The target is a methyl-accepting chemotaxis protein from Methanolobus: MKDNEEISNREREKLLKSLHSSLFWVGEEIPYKVIIDGKEVHLHEIVWEIVNKPRIERSDVENIDRLLELLAAKENEYEECLGKGHLSSDEANHIFEKAAGIRRAIMDLKELTTSAKRKAIFKCRHICDDVETCEWDSLTEEMKDKCWSKKS

The starting design is a minibinder of 93 residues: SEERKRRRLKMLLESNRYMASENIALGAGIAMQLKREIAESDDDEDVEEKREQLELVKGRAKASIERYKQLKRDLREADDGADVDEQFRRLFR

Folding the sequences together gives this model.
Amino acid sequence: MKDNEEISNREREKLLKSLHSSLFWVGEEIPYKVIIDGKEVHLHEIVWEIVNKPRIERSDVENIDRLLELLAAKENEYEECLGKGHLSSDEANHIFEKAAGIRRAIMDLKELTTSAKRKAIFKCRHICDDVETCEWDSLTEEMKDKCWSKKS
Amino acid sequence: SEERKRRRLKMLLESNRYMASENIALGAGIAMQLKREIAESDDDEDVEEKREQLELVKGRAKASIERYKQLKRDLREADDGADVDEQFRRLFR
């Protein structure tokens, strides 16, 4: 009987350690759909709608804060599943990707409520528009600084 | 119906392109900060850990550049009347 279905303790611990890294969410994509309280949440579209708002109203901030609470709970749910679930290696990696995508959405939503940060993000949307051969090594330090501003 | 499907496809393609461009910018900024921290650190273990993080971020940024380029092509194809169902399949694969 092959027991390739369940992840090893070593692999599980590695994924959990990665999940607690401050950078695990960088480069991940926001999930198209997330199930919260038995309902489909079209998270990708919600984030995109907020990105396209010219101005964030107080009611928007309140709605975003409520969504952030739900997303934090969902992230914890995935982490508990990763730490305690009977999971194959493939299932564990899938859950890790979902948790990372949720964290990415949380980070984007928090940053989108700041006017200065929204302007910087919009500026960087076109970092590669003018270069058909855009490669990491061809990016200059000035281009990288121009599109990225650290929050003080 | 077909027009509505194409509008939804284009919206999703634009959203994914935005997120890829954000990943490129985030990756560049984090990589630059890690390089500065490596240069300023005199703790060999801290430097080694940060170099591992730098390679991870660099790899993800490179993948995001390729995804961004592909999404640009997909948007041009959608504008040129490409098969909507085929493009949805590629997007959701």

The binder's first helix lies across target Tyr32, His44, Glu45 and Trp48 and passes target Arg104 and Asp108. Together with the second helix, it also meets the target loop from Leu23 to Glu29 and surrounds target Trp136. The third helix touches target Tyr32. All structures and binding effects described here come from computational prediction, not from experiment.

Each step makes one change to the incumbent, the best design so far.

## Step 1: Position 66

Aspartate in place of Glu66 leaves predicted binding unchanged. Neither side chain makes a steady contact with the target from this spot on the second helix, so shortening it appears to cost nothing. Glu66 stays.

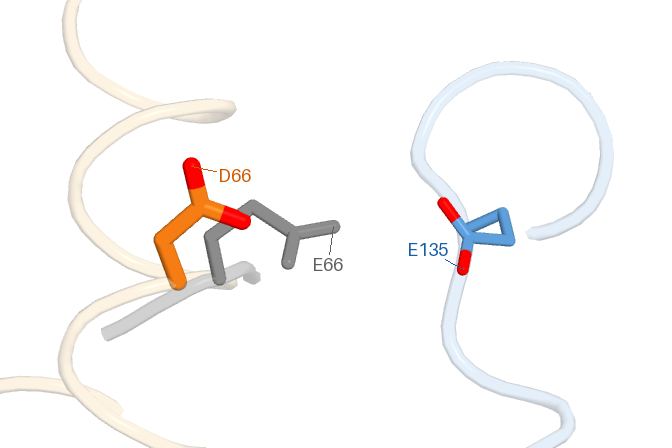
Aspartate (orange) in place of Glu66 (gray), with target Glu135 (blue). Throughout, dashed lines are the polar contacts of just the one model drawn; only those that persist from model to model count as bonds in the text.

## Step 2: Position 68

With asparagine in place of Tyr68, predicted binding is about the same. The tyrosine, on the second helix, rests against target Cys128 and hydrogen-bonds to target Asp129, whereas asparagine only grazes that loop. These contacts seem dispensable, but the incumbent stands.

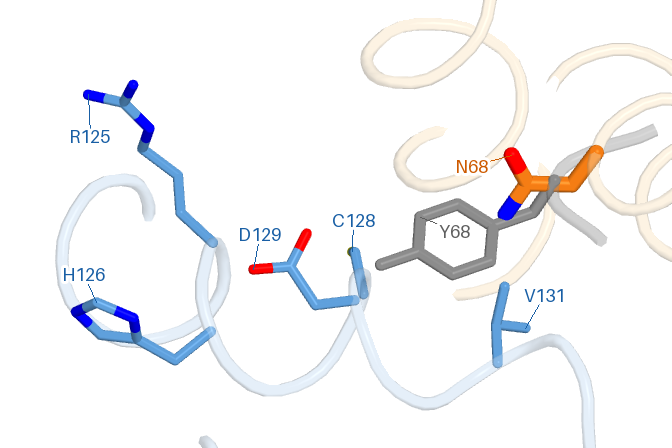
Asparagine in place of Tyr68, with target Cys128, Asp129 and Val131.

## Step 3: Position 12

Methionine in place of Leu12 makes no clear difference to predicted binding. Both flexible hydrophobic side chains reach from the first helix to target Tyr32. Methionine also meets target Glu45, to no evident benefit, and Leu12 remains.

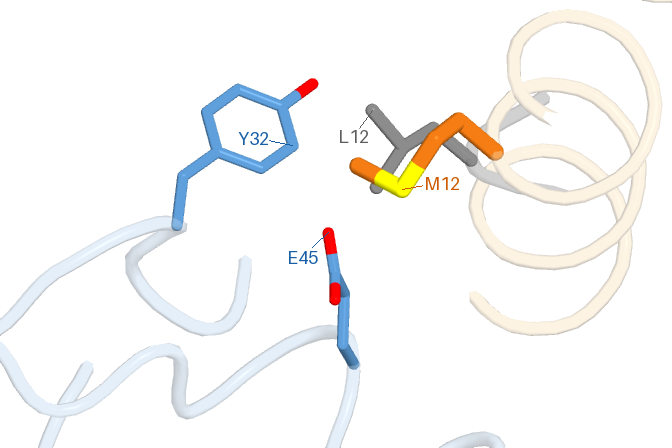
Methionine in place of Leu12, with target Tyr32 and Glu45.

## Step 4: Position 56

Phenylalanine in place of Leu56 is predicted to boost binding. Leucine has no steady target contact, but the larger ring extends from the second helix to target Leu23, probably burying more hydrophobic surface. Elsewhere, binder Asn23 gains a hydrogen bond to the target backbone and binder Arg60 loses one. This design becomes the incumbent.

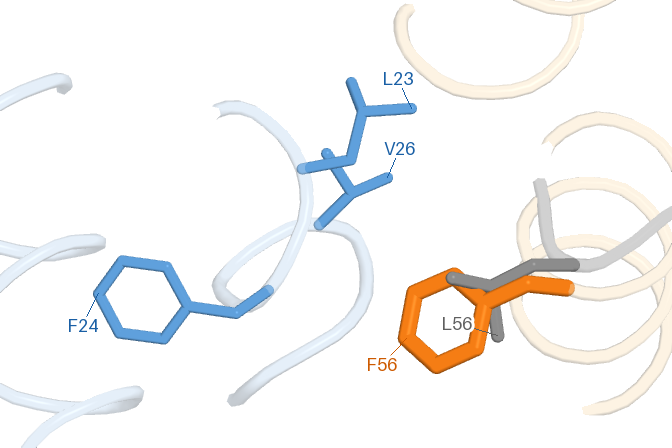
Phenylalanine in place of Leu56, with target Leu23, Phe24 and Val26.

## Step 5: Position 24

Alanine in place of Ile24 leaves predicted binding essentially unchanged. Trimming this first-helix side chain removes most of its contact with target Leu139. A new salt bridge from binder Arg17 to target Asp129 may compensate. Ile24 is retained.

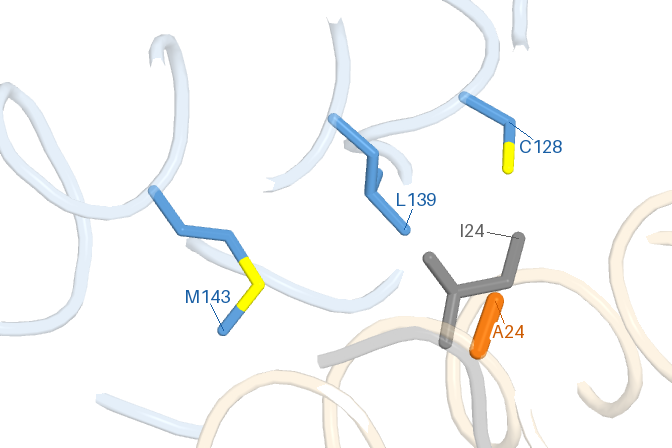
Alanine in place of Ile24, with target Cys128, Leu139 and Met143.

## Step 6: Position 58

Histidine in place of Lys58 gives a poorer predicted binder. Either residue lies against target Trp136, but farther along the binder's second helix, Ile65 and Lys69 lose hold of target Cys134. A rigid ring may adapt less well than lysine's flexible chain and disturb the neighboring loop. The change is dropped.

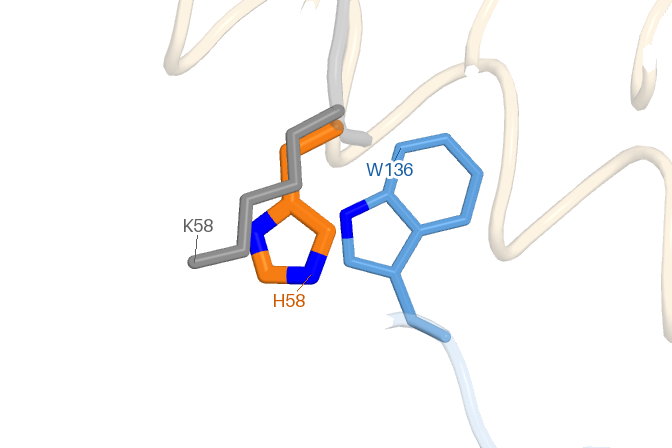
Histidine in place of Lys58, with target Trp136.

## Step 7: Position 60

With threonine in place of Arg60, predicted binding is greatly reduced. From the second helix, arginine lies along the target's Val26 and Gly27, hydrogen-bonds to the Val26 backbone and forms a salt bridge with target Glu28. Threonine lacks both the reach and the charge, a likely cause, although the variant cannot be placed reliably on the target for inspection. Arg60 stays.

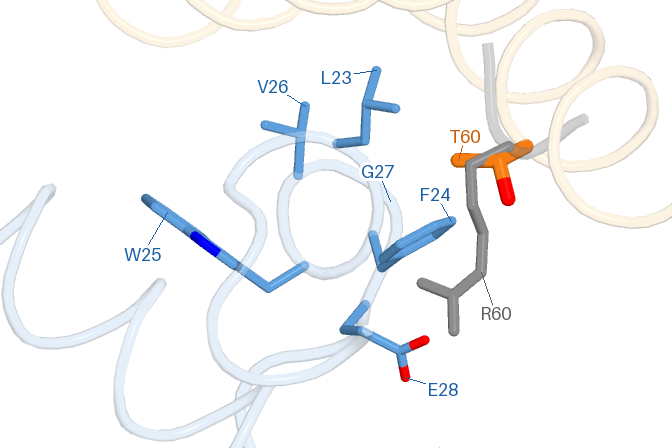
Threonine in place of Arg60, with the target loop from Leu23 to Glu28.

## Step 8: Position 58

Tyrosine in place of Lys58 is predicted to diminish binding. As with histidine, contact with target Trp136 survives while binder Ile65 and Lys69 lose interactions with target Cys134. A similar response to two different rings suggests that flexibility matters here. The incumbent keeps lysine.

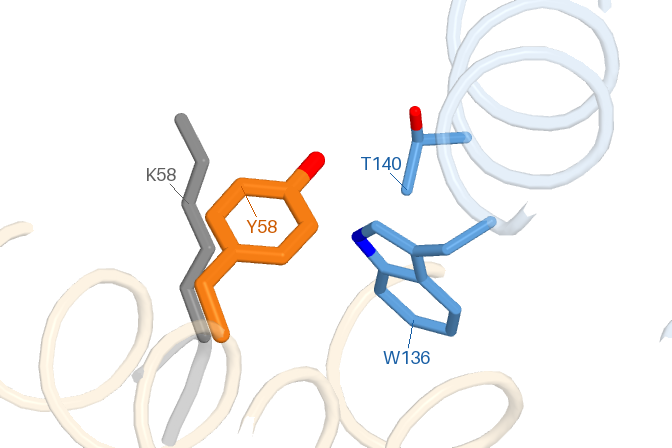
Tyrosine in place of Lys58, with target Trp136 and Thr140.

## Step 9: Position 19

With histidine in place of Met19, predicted binding is improved. This first-helix position still touches target Ile30 and Val47, gives up contacts with target His44 and Arg104, and gains a hydrogen bond to target Asp108. A polar ring plausibly suits this border between hydrophobic and charged surface. Binder Glu22 also trades a repulsive approach to Asp108 for a salt bridge with target Lys117. His19 joins Phe56 in the incumbent.

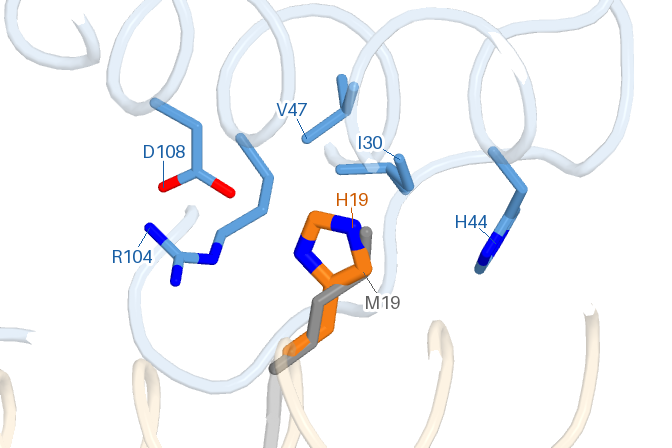
Histidine in place of Met19, with target Ile30, His44, Val47, Arg104 and Asp108.

## Step 10: Position 32

Phenylalanine in place of Met32 reduces predicted binding. Methionine, on the first helix, touches target Thr140 and Lys144, while the ring keeps only Lys144. Binder Glu22 also loses its salt bridge. The stiffer side chain may follow this surface less closely, and it is not adopted.

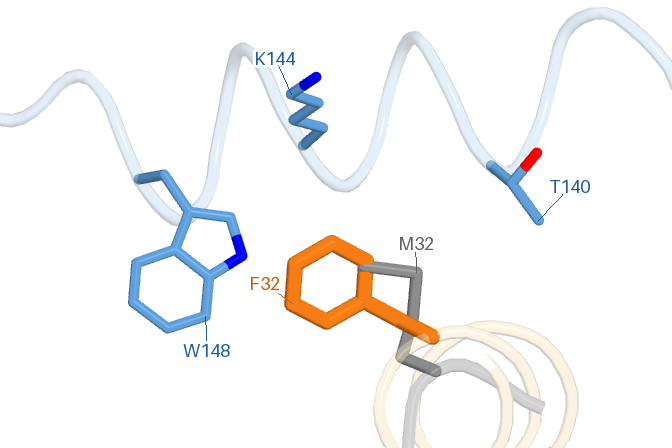
Phenylalanine in place of Met32, with target Thr140, Lys144 and Trp148.

## Step 11: Position 23

Proline in place of Asn23 makes a poorer predicted binder. Asparagine hydrogen-bonds to target Arg104 and to the backbone of target Gly27 and Glu28. Proline still touches Gly27 and Arg104 but forms none of these bonds, and it may also distort the first helix. Asn23 remains.

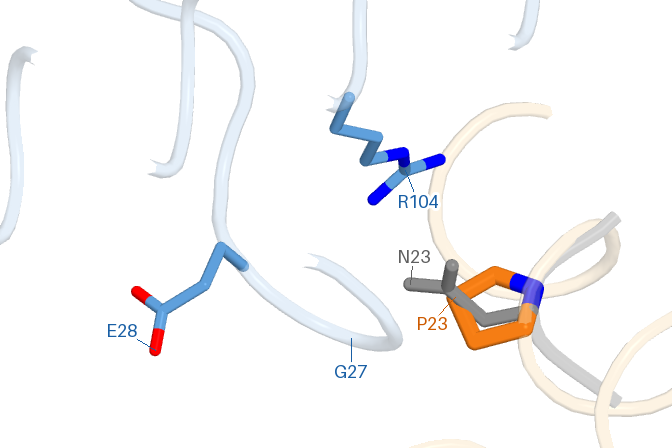
Proline in place of Asn23, with target Gly27, Glu28 and Arg104.

## Step 12: Position 22

Arginine in place of Glu22 yields a better predicted binder. Reversing this first-helix charge exchanges a salt bridge to target Lys117 for one to target Glu111, and the longer chain also leans on target Ile121. A positive charge probably suits the target's acidic Asp108 and Glu111 better. Arg22 is carried forward with His19 and Phe56.

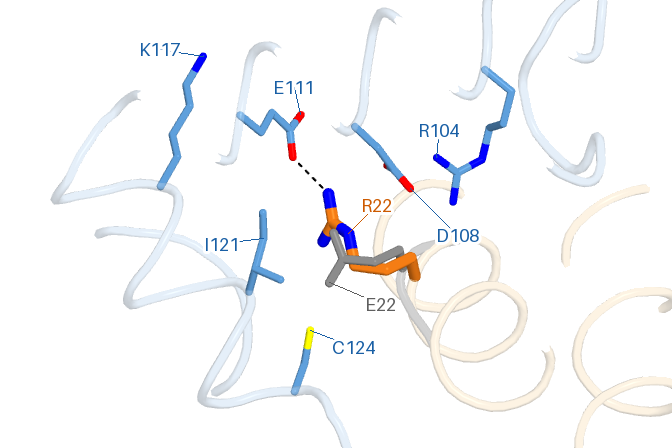
Arginine in place of Glu22, with target Asp108, Glu111, Lys117 and Ile121.

## Step 13: Position 61

Valine in place of Ala61 is predicted to diminish binding sharply. Both touch target Trp136 from the second helix, but with valine, binder Ile65 loses contact with that ring. There is probably room for a methyl group and too little for a branched side chain. Ala61 stays.

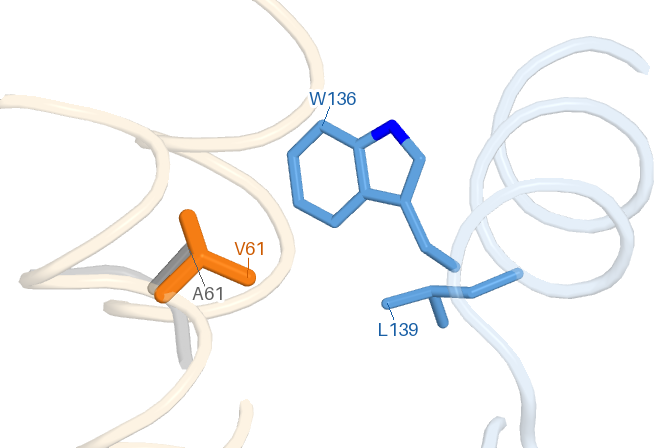
Valine in place of Ala61, with target Trp136 and Leu139.

## Step 14: Position 29

With phenylalanine in place of Gly29, predicted binding is reduced. Glycine, in the first helix, scarcely reaches target Trp148, whereas the new ring sits against it. No contact is lost, so the contacts do not explain the result. Gly29 is kept.

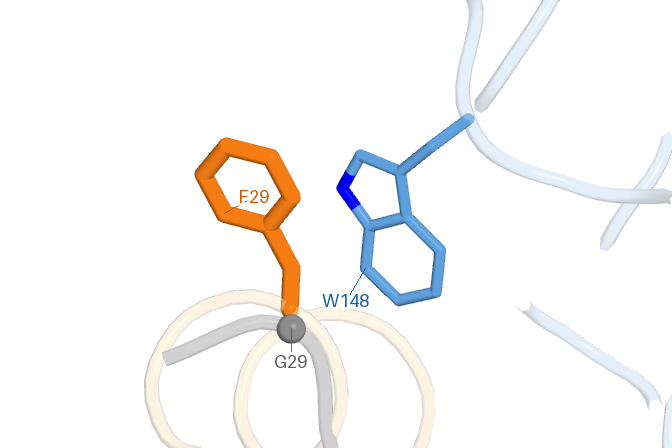
Phenylalanine in place of Gly29, with target Trp148.

## Step 15: Position 25

Valine in place of Ala25 leaves predicted binding much as it was. It keeps alanine's contact with target Cys147 and adds target Met143. This first-helix site seems roomier than position 61, but filling it brings no clear gain, and Ala25 remains.

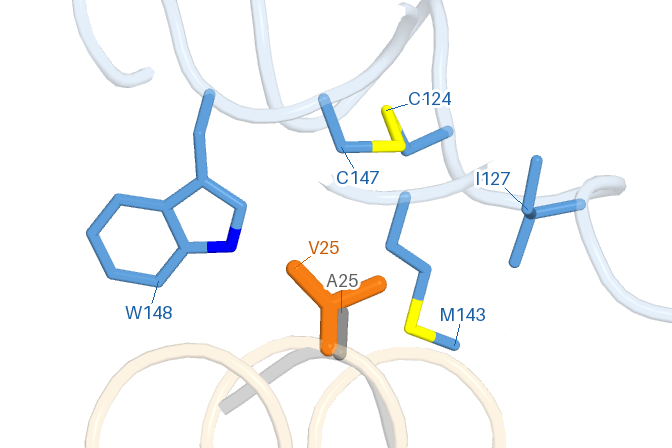
Valine in place of Ala25, with target Cys124, Met143 and Cys147.

## Step 16: Position 12

Phenylalanine in place of Leu12 gives a poorer predicted binder. In the incumbent, leucine touches target Tyr32 and His44, and the ring keeps only Tyr32. Binder Arg8 loses its salt bridge to target Glu45, and binder Met11 separates from target Glu45 and Trp48. Since methionine is tolerated in the starting design, rigid bulk is the likely problem. Leu12 stays.

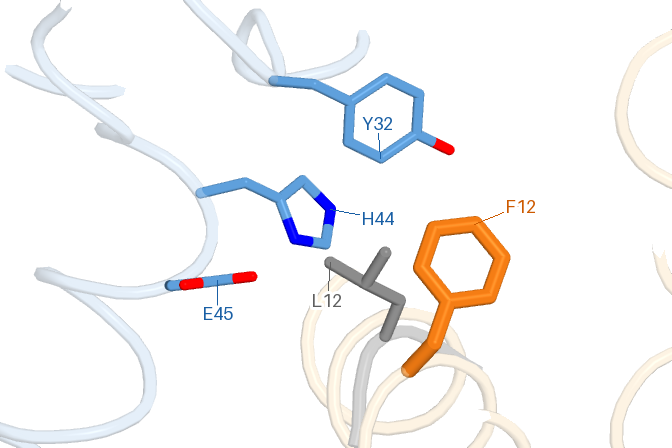
Phenylalanine in place of Leu12, with target Tyr32, His44 and Glu45.

## Step 17: Position 92

With leucine in place of Phe92, predicted binding is unchanged. Both rest on target Tyr32 from the third helix, so this contact apparently needs no aromatic ring. The incumbent stands.

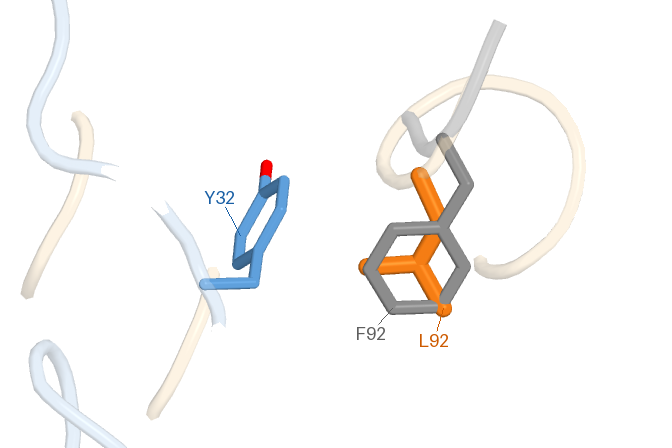
Leucine in place of Phe92, with target Tyr32.

## The resulting design

The best design carries His19, Arg22 and Phe56 and is a far better predicted binder than the start: SEERKRRRLKMLLESNRYHASRNIALGAGIAMQLKREIAESDDDEDVEEKREQLEFVKGRAKASIERYKQLKRDLREADDGADVDEQFRRLFR

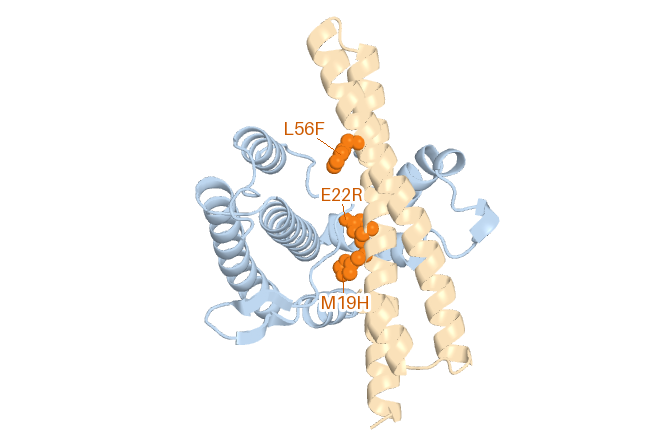
The final complex, with the target pale blue, the binder pale orange, and binder His19, Arg22 and Phe56 as orange spheres.

Along the target loop from Leu23 to Glu28, the predictions favor a large hydrophobic side chain at binder position 56, a long positive one at 60 and a hydrogen-bonding amide at 23. Facing target Asp108 and Glu111, they favor histidine at 19 and arginine at 22, each combining a polar interaction with packing. Around target Trp136, they prefer a small alanine at 61 and a flexible lysine at 58.

The changes most to avoid are threonine at 60 and valine at 61, followed by proline at 23 and aromatic rings at 12, 29, 32 and 58. Binder positions 24, 25, 66, 68 and 92 tolerate the one alternative tried at each, without predicted gain.